# Tuning a minibinder against a DUF5615 protein

The target was a DUF5615 domain-containing protein from Cyanobacteriota.

Target sequence: MSEIRLLIDEDAMDHRFVGALRARGVDVTTAGELTTTGFSDEEQLILATQQQRVFYTFNVGDFCQLHSFYMTEKISHSGIIISSQDYSIGEQMRRVLKLMANKSAKDMANQLVFLSAYLGE

Starting binder: SERERILRVFRFRMRLVDRMLERIRERRREPGLSERERRRLEEAEEALENAREDVGRQYIERMREASQ

Predicted starting complex, target first:
Amino acid sequence: MSEIRLLIDEDAMDHRFVGALRARGVDVTTAGELTTTGFSDEEQLILATQQQRVFYTFNVGDFCQLHSFYMTEKISHSGIIISSQDYSIGEQMRRVLKLMANKSAKDMANQLVFLSAYLGE
Amino acid sequence: SERERILRVFRFRMRLVDRMLERIRERRREPGLSERERRRLEEAEEALENAREDVGRQYIERMREASQ
């Protein structure tokens, strides 16, 4: 089973967050590094999926709609993590590491998960 | 019709992939790329070539399902 690899959306690619993930050995790329910051939501998901990367974003509404469309049309994707800009960098790190401890890349296929589920009861 | 919808989704997604490829190739021709950026763009181009294949394969499968 392979570990989750990430593609991080422009609004979520804070250098401290990306650096902390990389320091822990997480395979991360960002929209900025690929110059995809002008790509539409679907274009970014296509790229993430073809690179076998889970897409990490703050954009809950647009990606919930896109996920629904994909499931209706039987189009596969490699996974979507919905985070929040209200989380500190430390909170994002803690939740992502917990998510990764519980899910493989295979487990994320065709899933949209909320980071809020990973420290709340 | 179902077949018309499947064809529209296919054409739309193929145009997206081709546009993405054009933009990635254009970026790769620019000077000043870091080694990491260059590697990521190479990987992205390869992935998008494969995406064209996958979009085509899904179209064939969906059309086959629609004829049953």

Nothing was measured in a lab: every structure and outcome here is a computed prediction.

## 1. V9I + A44T + G56L

If tested, V9I + A44T + G56L should come out ahead of the starting design. On the binder's first helix, the larger I9 settled against target F69 and E73, where valine had only grazed the surface. On the second, T44's hydroxyl added a hydrogen bond to the backbone of target L34, while position 56 stayed out of contact. This variant became the template, the best design so far and the base for further substitutions.

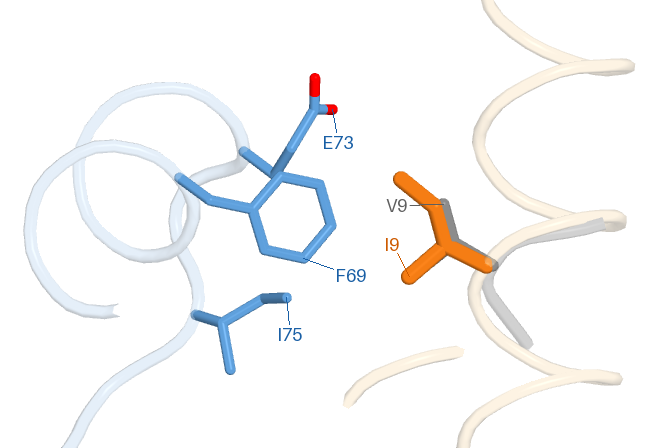
V9I beside target F69, E73 and I75, with the old side chain gray, the new one orange and target residues blue. These views use one predicted model apiece and draw its polar contacts as dashes; the text counts only contacts that most of the models share.

## 2. R19K + R23I + A51M

Once R19K + R23I + A51M was in the sequence, predicted affinity was far lower than the template's. Both binder arginines had formed salt bridges with target E43, and neither replacement did. Binder M51 reached beyond target Q50 to I46 and L47. Lost charge pairing, crowding by methionine, or both could explain the drop.

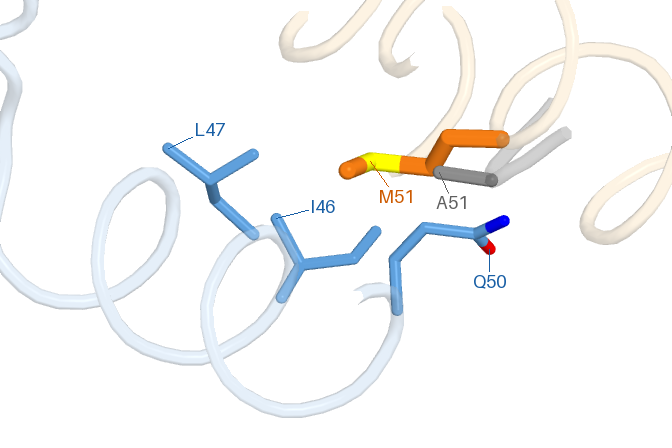
A51M with target I46, L47 and Q50.

## 3. R5N + L16V + M20Y

Judged against the template, R5N + L16V + M20Y had a much looser predicted hold, and no reliable bound structure emerged. Binder R5 had paired with target E73, while L16 and M20 together had covered target F39, E42, E43 and I46. A short valine and a bulky tyrosine may have fitted that patch poorly.

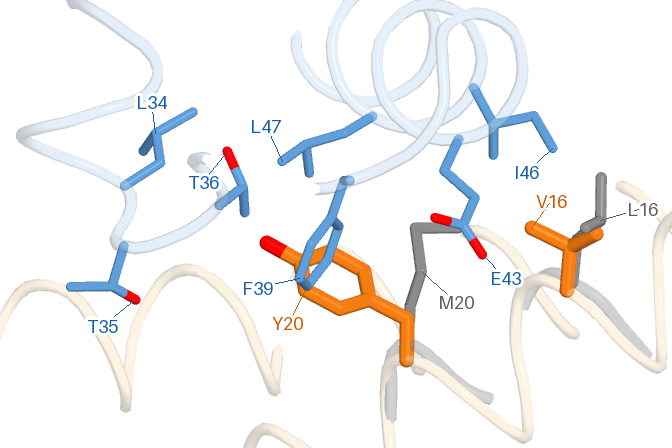
M20Y and L16V laid onto the template's pose, near target F39, E43, I46 and L47.

## 4. R13Q + R23K + R62K

For R13Q + R23K + R62K, the computed comparison with the template was strongly negative for binding. Binder Q13 touched target I46 but gave up arginine's salt bridge to E42. Binder K62 lost a hydrogen bond to the backbone of target E73. K23 preserved both of its predecessor's contacts, which points suspicion toward the other two substitutions.

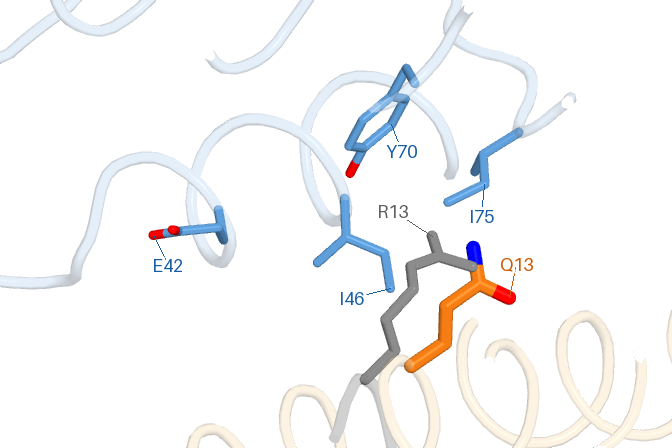
R13Q among target E42, I46, Y70 and I75.

## 5. L16N + R19A + R27S

When L16N + R19A + R27S was introduced, the modelled complex was far weaker, and the binder's placement became uncertain. The substitutions removed a leucine lying across target E42, E43 and I46, an arginine paired with target E43, and another bonded to the backbone of target T35. Polar asparagine was probably a poor cover for the hydrophobic I46.

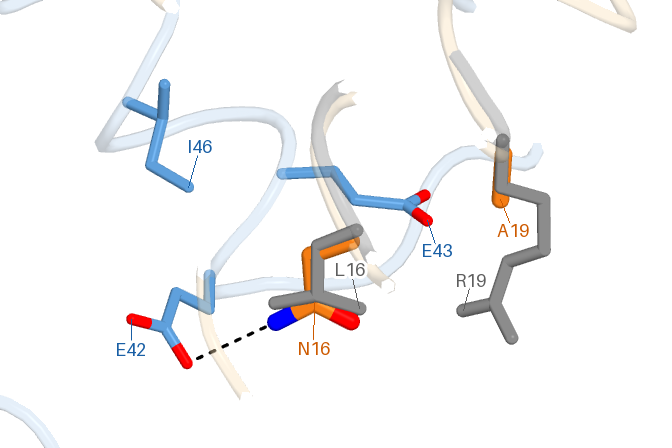
L16N and R19A with target E42, E43 and I46.

## 6. R5Q + E37K

Introducing R5Q + E37K into the template improved predicted binding. Binder Q5 stayed against target E73, exchanging a salt bridge for a hydrogen bond. Binder K37 reached target T35, whereas glutamate had made no lasting contact. Swapping a negative charge for a positive one may also have suited this acidic surface. Both substitutions were carried forward.

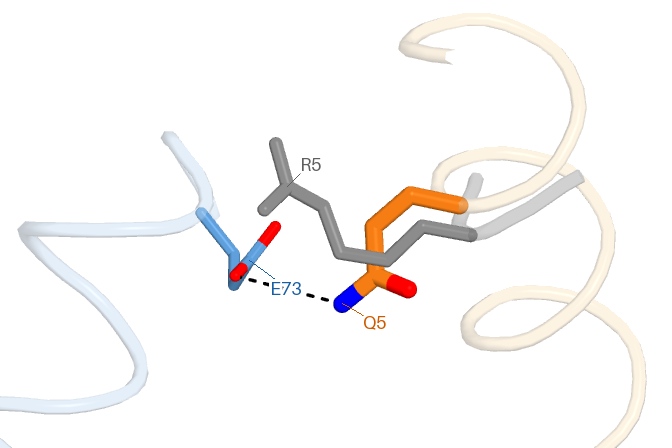
R5Q next to target E73.

## 7. R27Q + D54T + Y59K

In a test, R27Q + D54T + Y59K should come out about level with the template. Binder Q27 kept the backbone hydrogen bond to target T35 but lost the one to T37. Binder T54 gained a hydrogen bond to target Q50, and position 59 remained off the interface. Gain and loss may have cancelled, and the template stayed as it was.

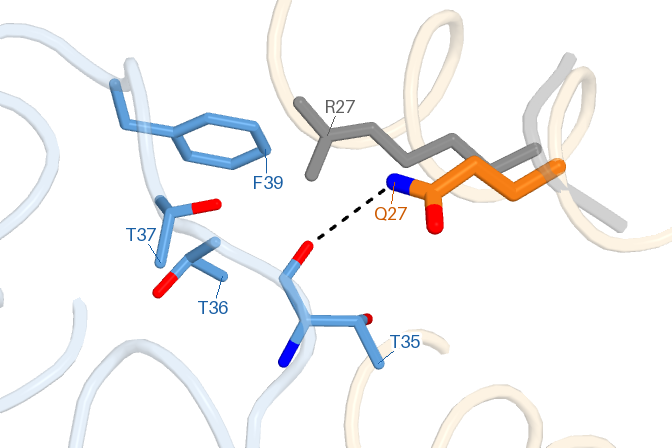
R27Q beside target T35, T36, T37 and F39.

## 8. F12H + A47T + D54T

With F12H + A47T + D54T in the sequence, predicted affinity was higher. All three original side chains had only skimmed the target. Binder H12 now lay against target E42 and hydrogen-bonded to it, which phenylalanine's ring cannot do. Binder T47 filled space against target L47, Q50 and Q51, and binder T54 again bonded to Q50. This became the template, despite losing the salt bridge from binder R13 to target E42.

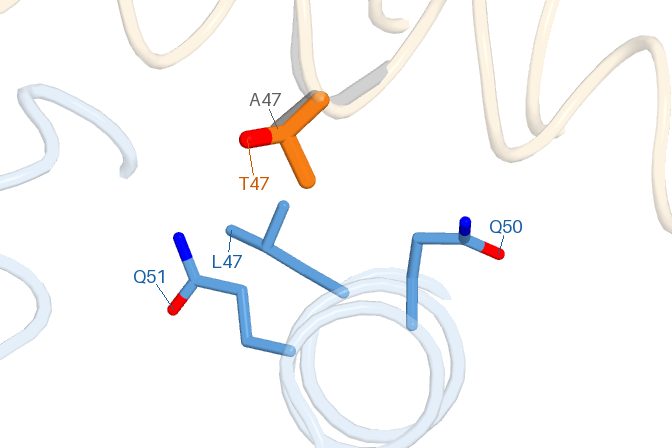
A47T with target L47, Q50 and Q51.

## 9. M20Y + A51E

Next to the new template, M20Y + A51E was predicted to hold the target far more loosely, with no trustworthy bound arrangement. A rigid ring replaced the flexible methionine that had fitted against target F39, E43 and I46, and a charged side chain replaced the small alanine beside target Q50. Either could have kept the helices from seating.

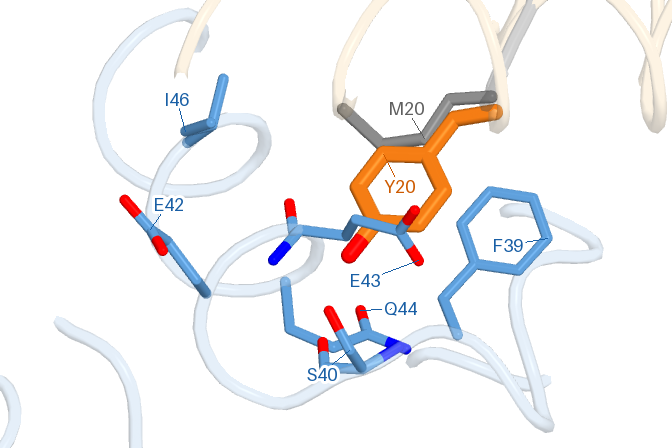
M20Y laid onto the template's pose, near target F39, E42, E43 and I46.

## 10. L16F + L41Y + T47S

The computed effect of L16F + L41Y + T47S on binding was sharply negative. Binder F16 and Y41 touched the same target residues as the leucines had, while S47 traded threonine's packing for a hydrogen bond to target Q51. Binder Q5, I9 and K37 each lost a packing contact, suggesting that the larger rings shifted the binder.

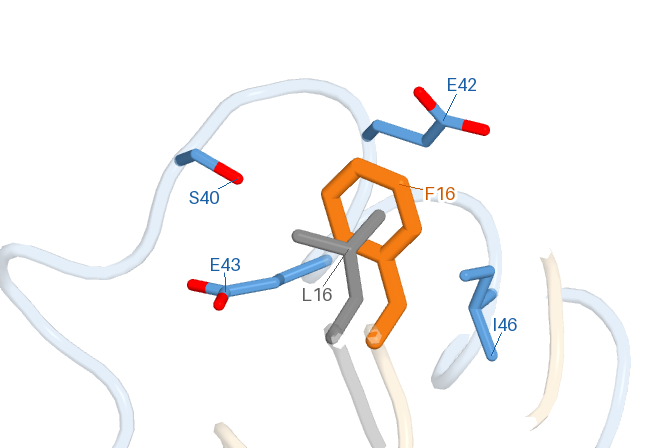
L16F with target S40, E42, E43 and I46.

## 11. R13L + N50G

When R13L + N50G was introduced, the modelled complex was about as tight as before. Binder L13 rested on target I75 as arginine had, so a charge there seemed dispensable. Binder position 50 only brushed target Q50 with either residue. Neither substitution was kept.

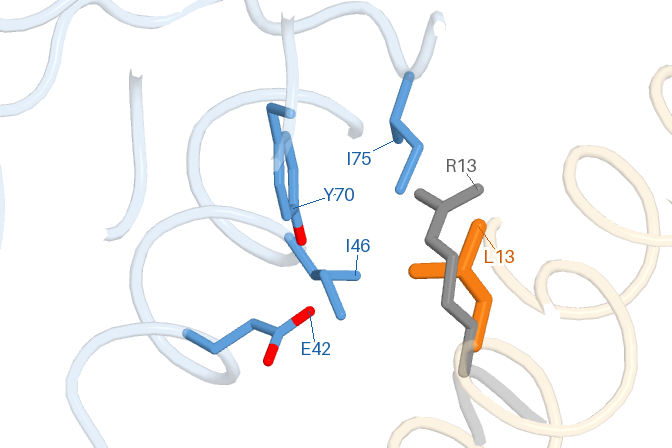
R13L among target E42, I46, Y70 and I75.

## 12. R40Q + L41K

Putting R40Q + L41K into the template left predicted binding essentially unchanged. Binder Q40 still leaned on target E33, without the salt bridge, and binder K41 took over leucine's contact with target T35. This end of the interface appeared tolerant of long polar side chains. The template was retained.

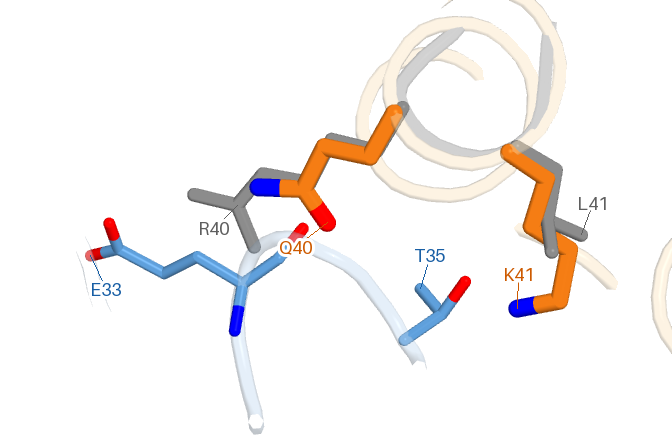
R40Q and L41K beside target E33 and T35.

## 13. I9V + T47A + T54D

If tested, I9V + T47A + T54D should roughly match the template. All three restored starting residues. Binder V9 matched isoleucine's contacts with target F69, E73 and I75, but A47 lost most of threonine's packing and D54 lost the hydrogen bond to target Q50. The threonines therefore looked optional, hinting that H12 mattered most in variant 8, though it was never tried alone. The template did not change.

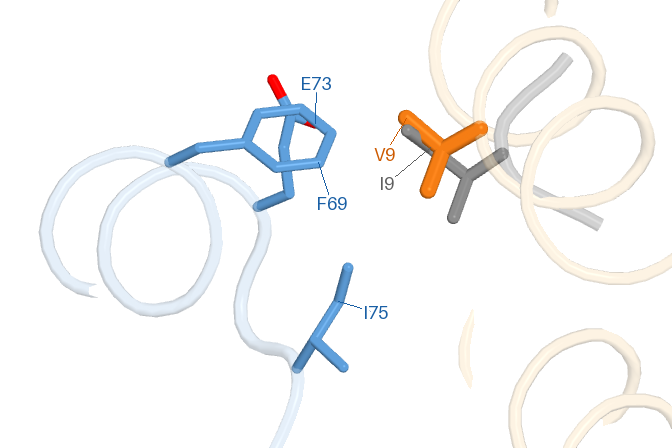
I9V with target F69, E73 and I75.

## 14. R19L + A51E + R62S

Once R19L + A51E + R62S was in place, expected affinity was lower. Binder position 19 made little contact before or after. Binder E51 brought a carboxylate near the target's hydrophobic I46, and the short S62 lost the bond to the backbone of target E73. Either change was a plausible cost.

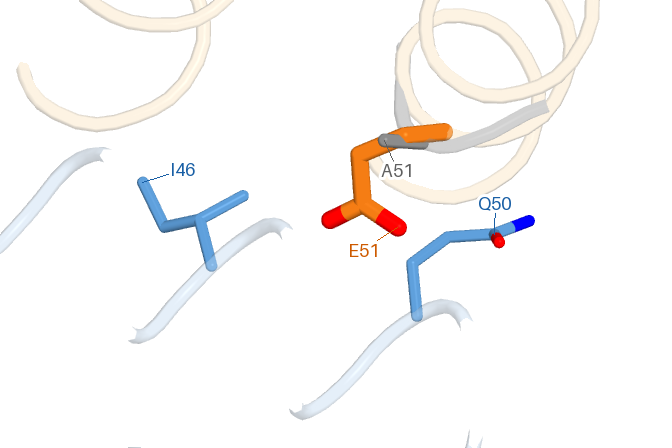
A51E beside target I46 and Q50.

## 15. M20V + K37R + R40Y

Compared with the template, M20V + K37R + R40Y had a much looser predicted grip. Binder V20 still touched target E43 but no longer reached F39 or I46. Binder Y40 lost the salt bridge to target E33, while R37 added a backbone hydrogen bond to target G32. Since variant 12 had tolerated losing that bridge, the missing hydrophobic contacts seemed the likelier cause.

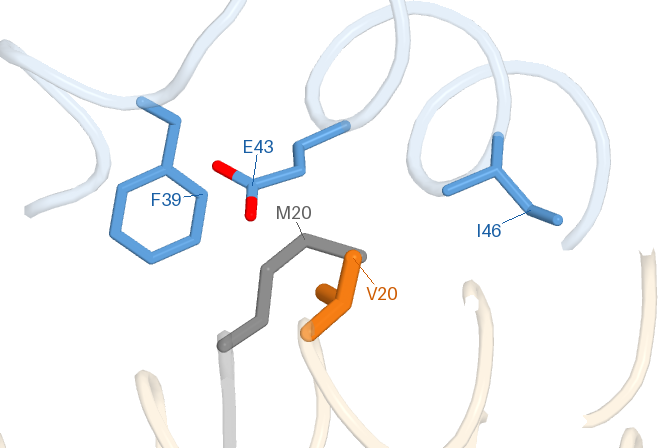
M20V with target F39, E43 and I46.

## 16. L16V + R19H + M20R

Computed against the template, L16V + R19H + M20R was heavily negative for binding, and the binder could not be placed with confidence. Binder R19 had hardly touched the target, but L16 and M20 had both covered target I46. Shortening one and charging the other probably spoiled that fit, even with target glutamates nearby.

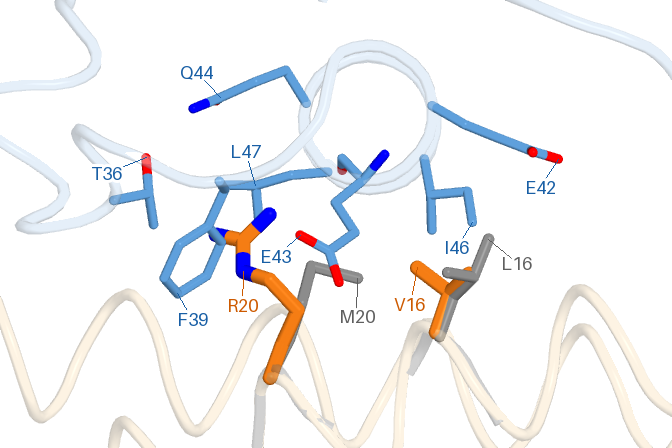
L16V and M20R laid onto the template's pose, near target F39, E42, E43 and I46.

## 17. L16V + R23V + K37E

When L16V + R23V + K37E was introduced, the predicted complex was weaker. Binder V16 kept target E43 and I46 but lost E42. Binder V23 stayed on target F39 without the salt bridge to E43, and binder E37 let go of target T35. Each substitution removed a contact, so none could be singled out.

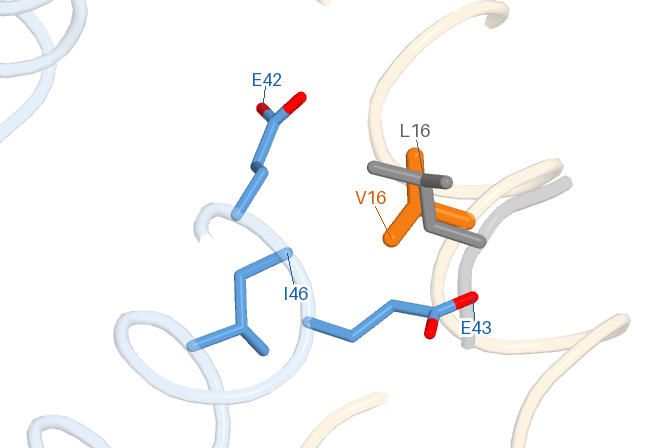
L16V with target E42, E43 and I46.

## The final design and what the target wants

Variant 8 was the best overall, with far better predicted binding than the start. It carried R5Q + V9I + F12H + E37K + A44T + A47T + D54T + G56L.

Final binder: SEREQILRIFRHRMRLVDRMLERIRERRREPGLSERKRRRLEETEETLENARETVLRQYIERMREASQ

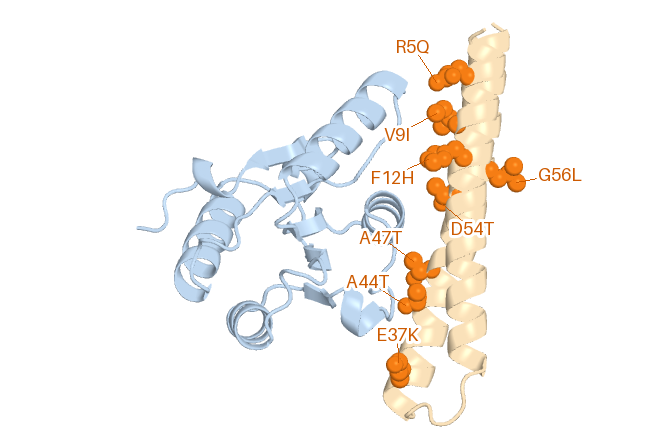
The whole final complex, with the target pale blue, the binder pale orange and side chains that differ from the start as orange spheres.

The predictions favor a core of binder L16 and M20, unbranched near the backbone and hydrophobic, covering target F39, I46 and the carbon chains of E42 and E43. Around it they favor binder R23, which lies on target F39 and pairs with E43, and a small alanine at binder position 51. Every variant that altered one of these four fell behind, although always alongside other substitutions.

Farther out, the predictions favor hydrogen-bond donors and positive charge. Binder H12 meets target E42, binder Q5 and R62 meet target E73, and binder K37 and T44 meet the target's T35 and L34. Binder positions 9, 13, 40, 41, 47 and 54 also make contacts, but each accepted an alternative.

The predictions argue against short, aromatic or polar replacements at binder positions 16 and 20, and against larger residues at 51. They also discourage giving up the binder's arginines at 23 and 62, and possibly at 19, though its slight final contact does not explain why.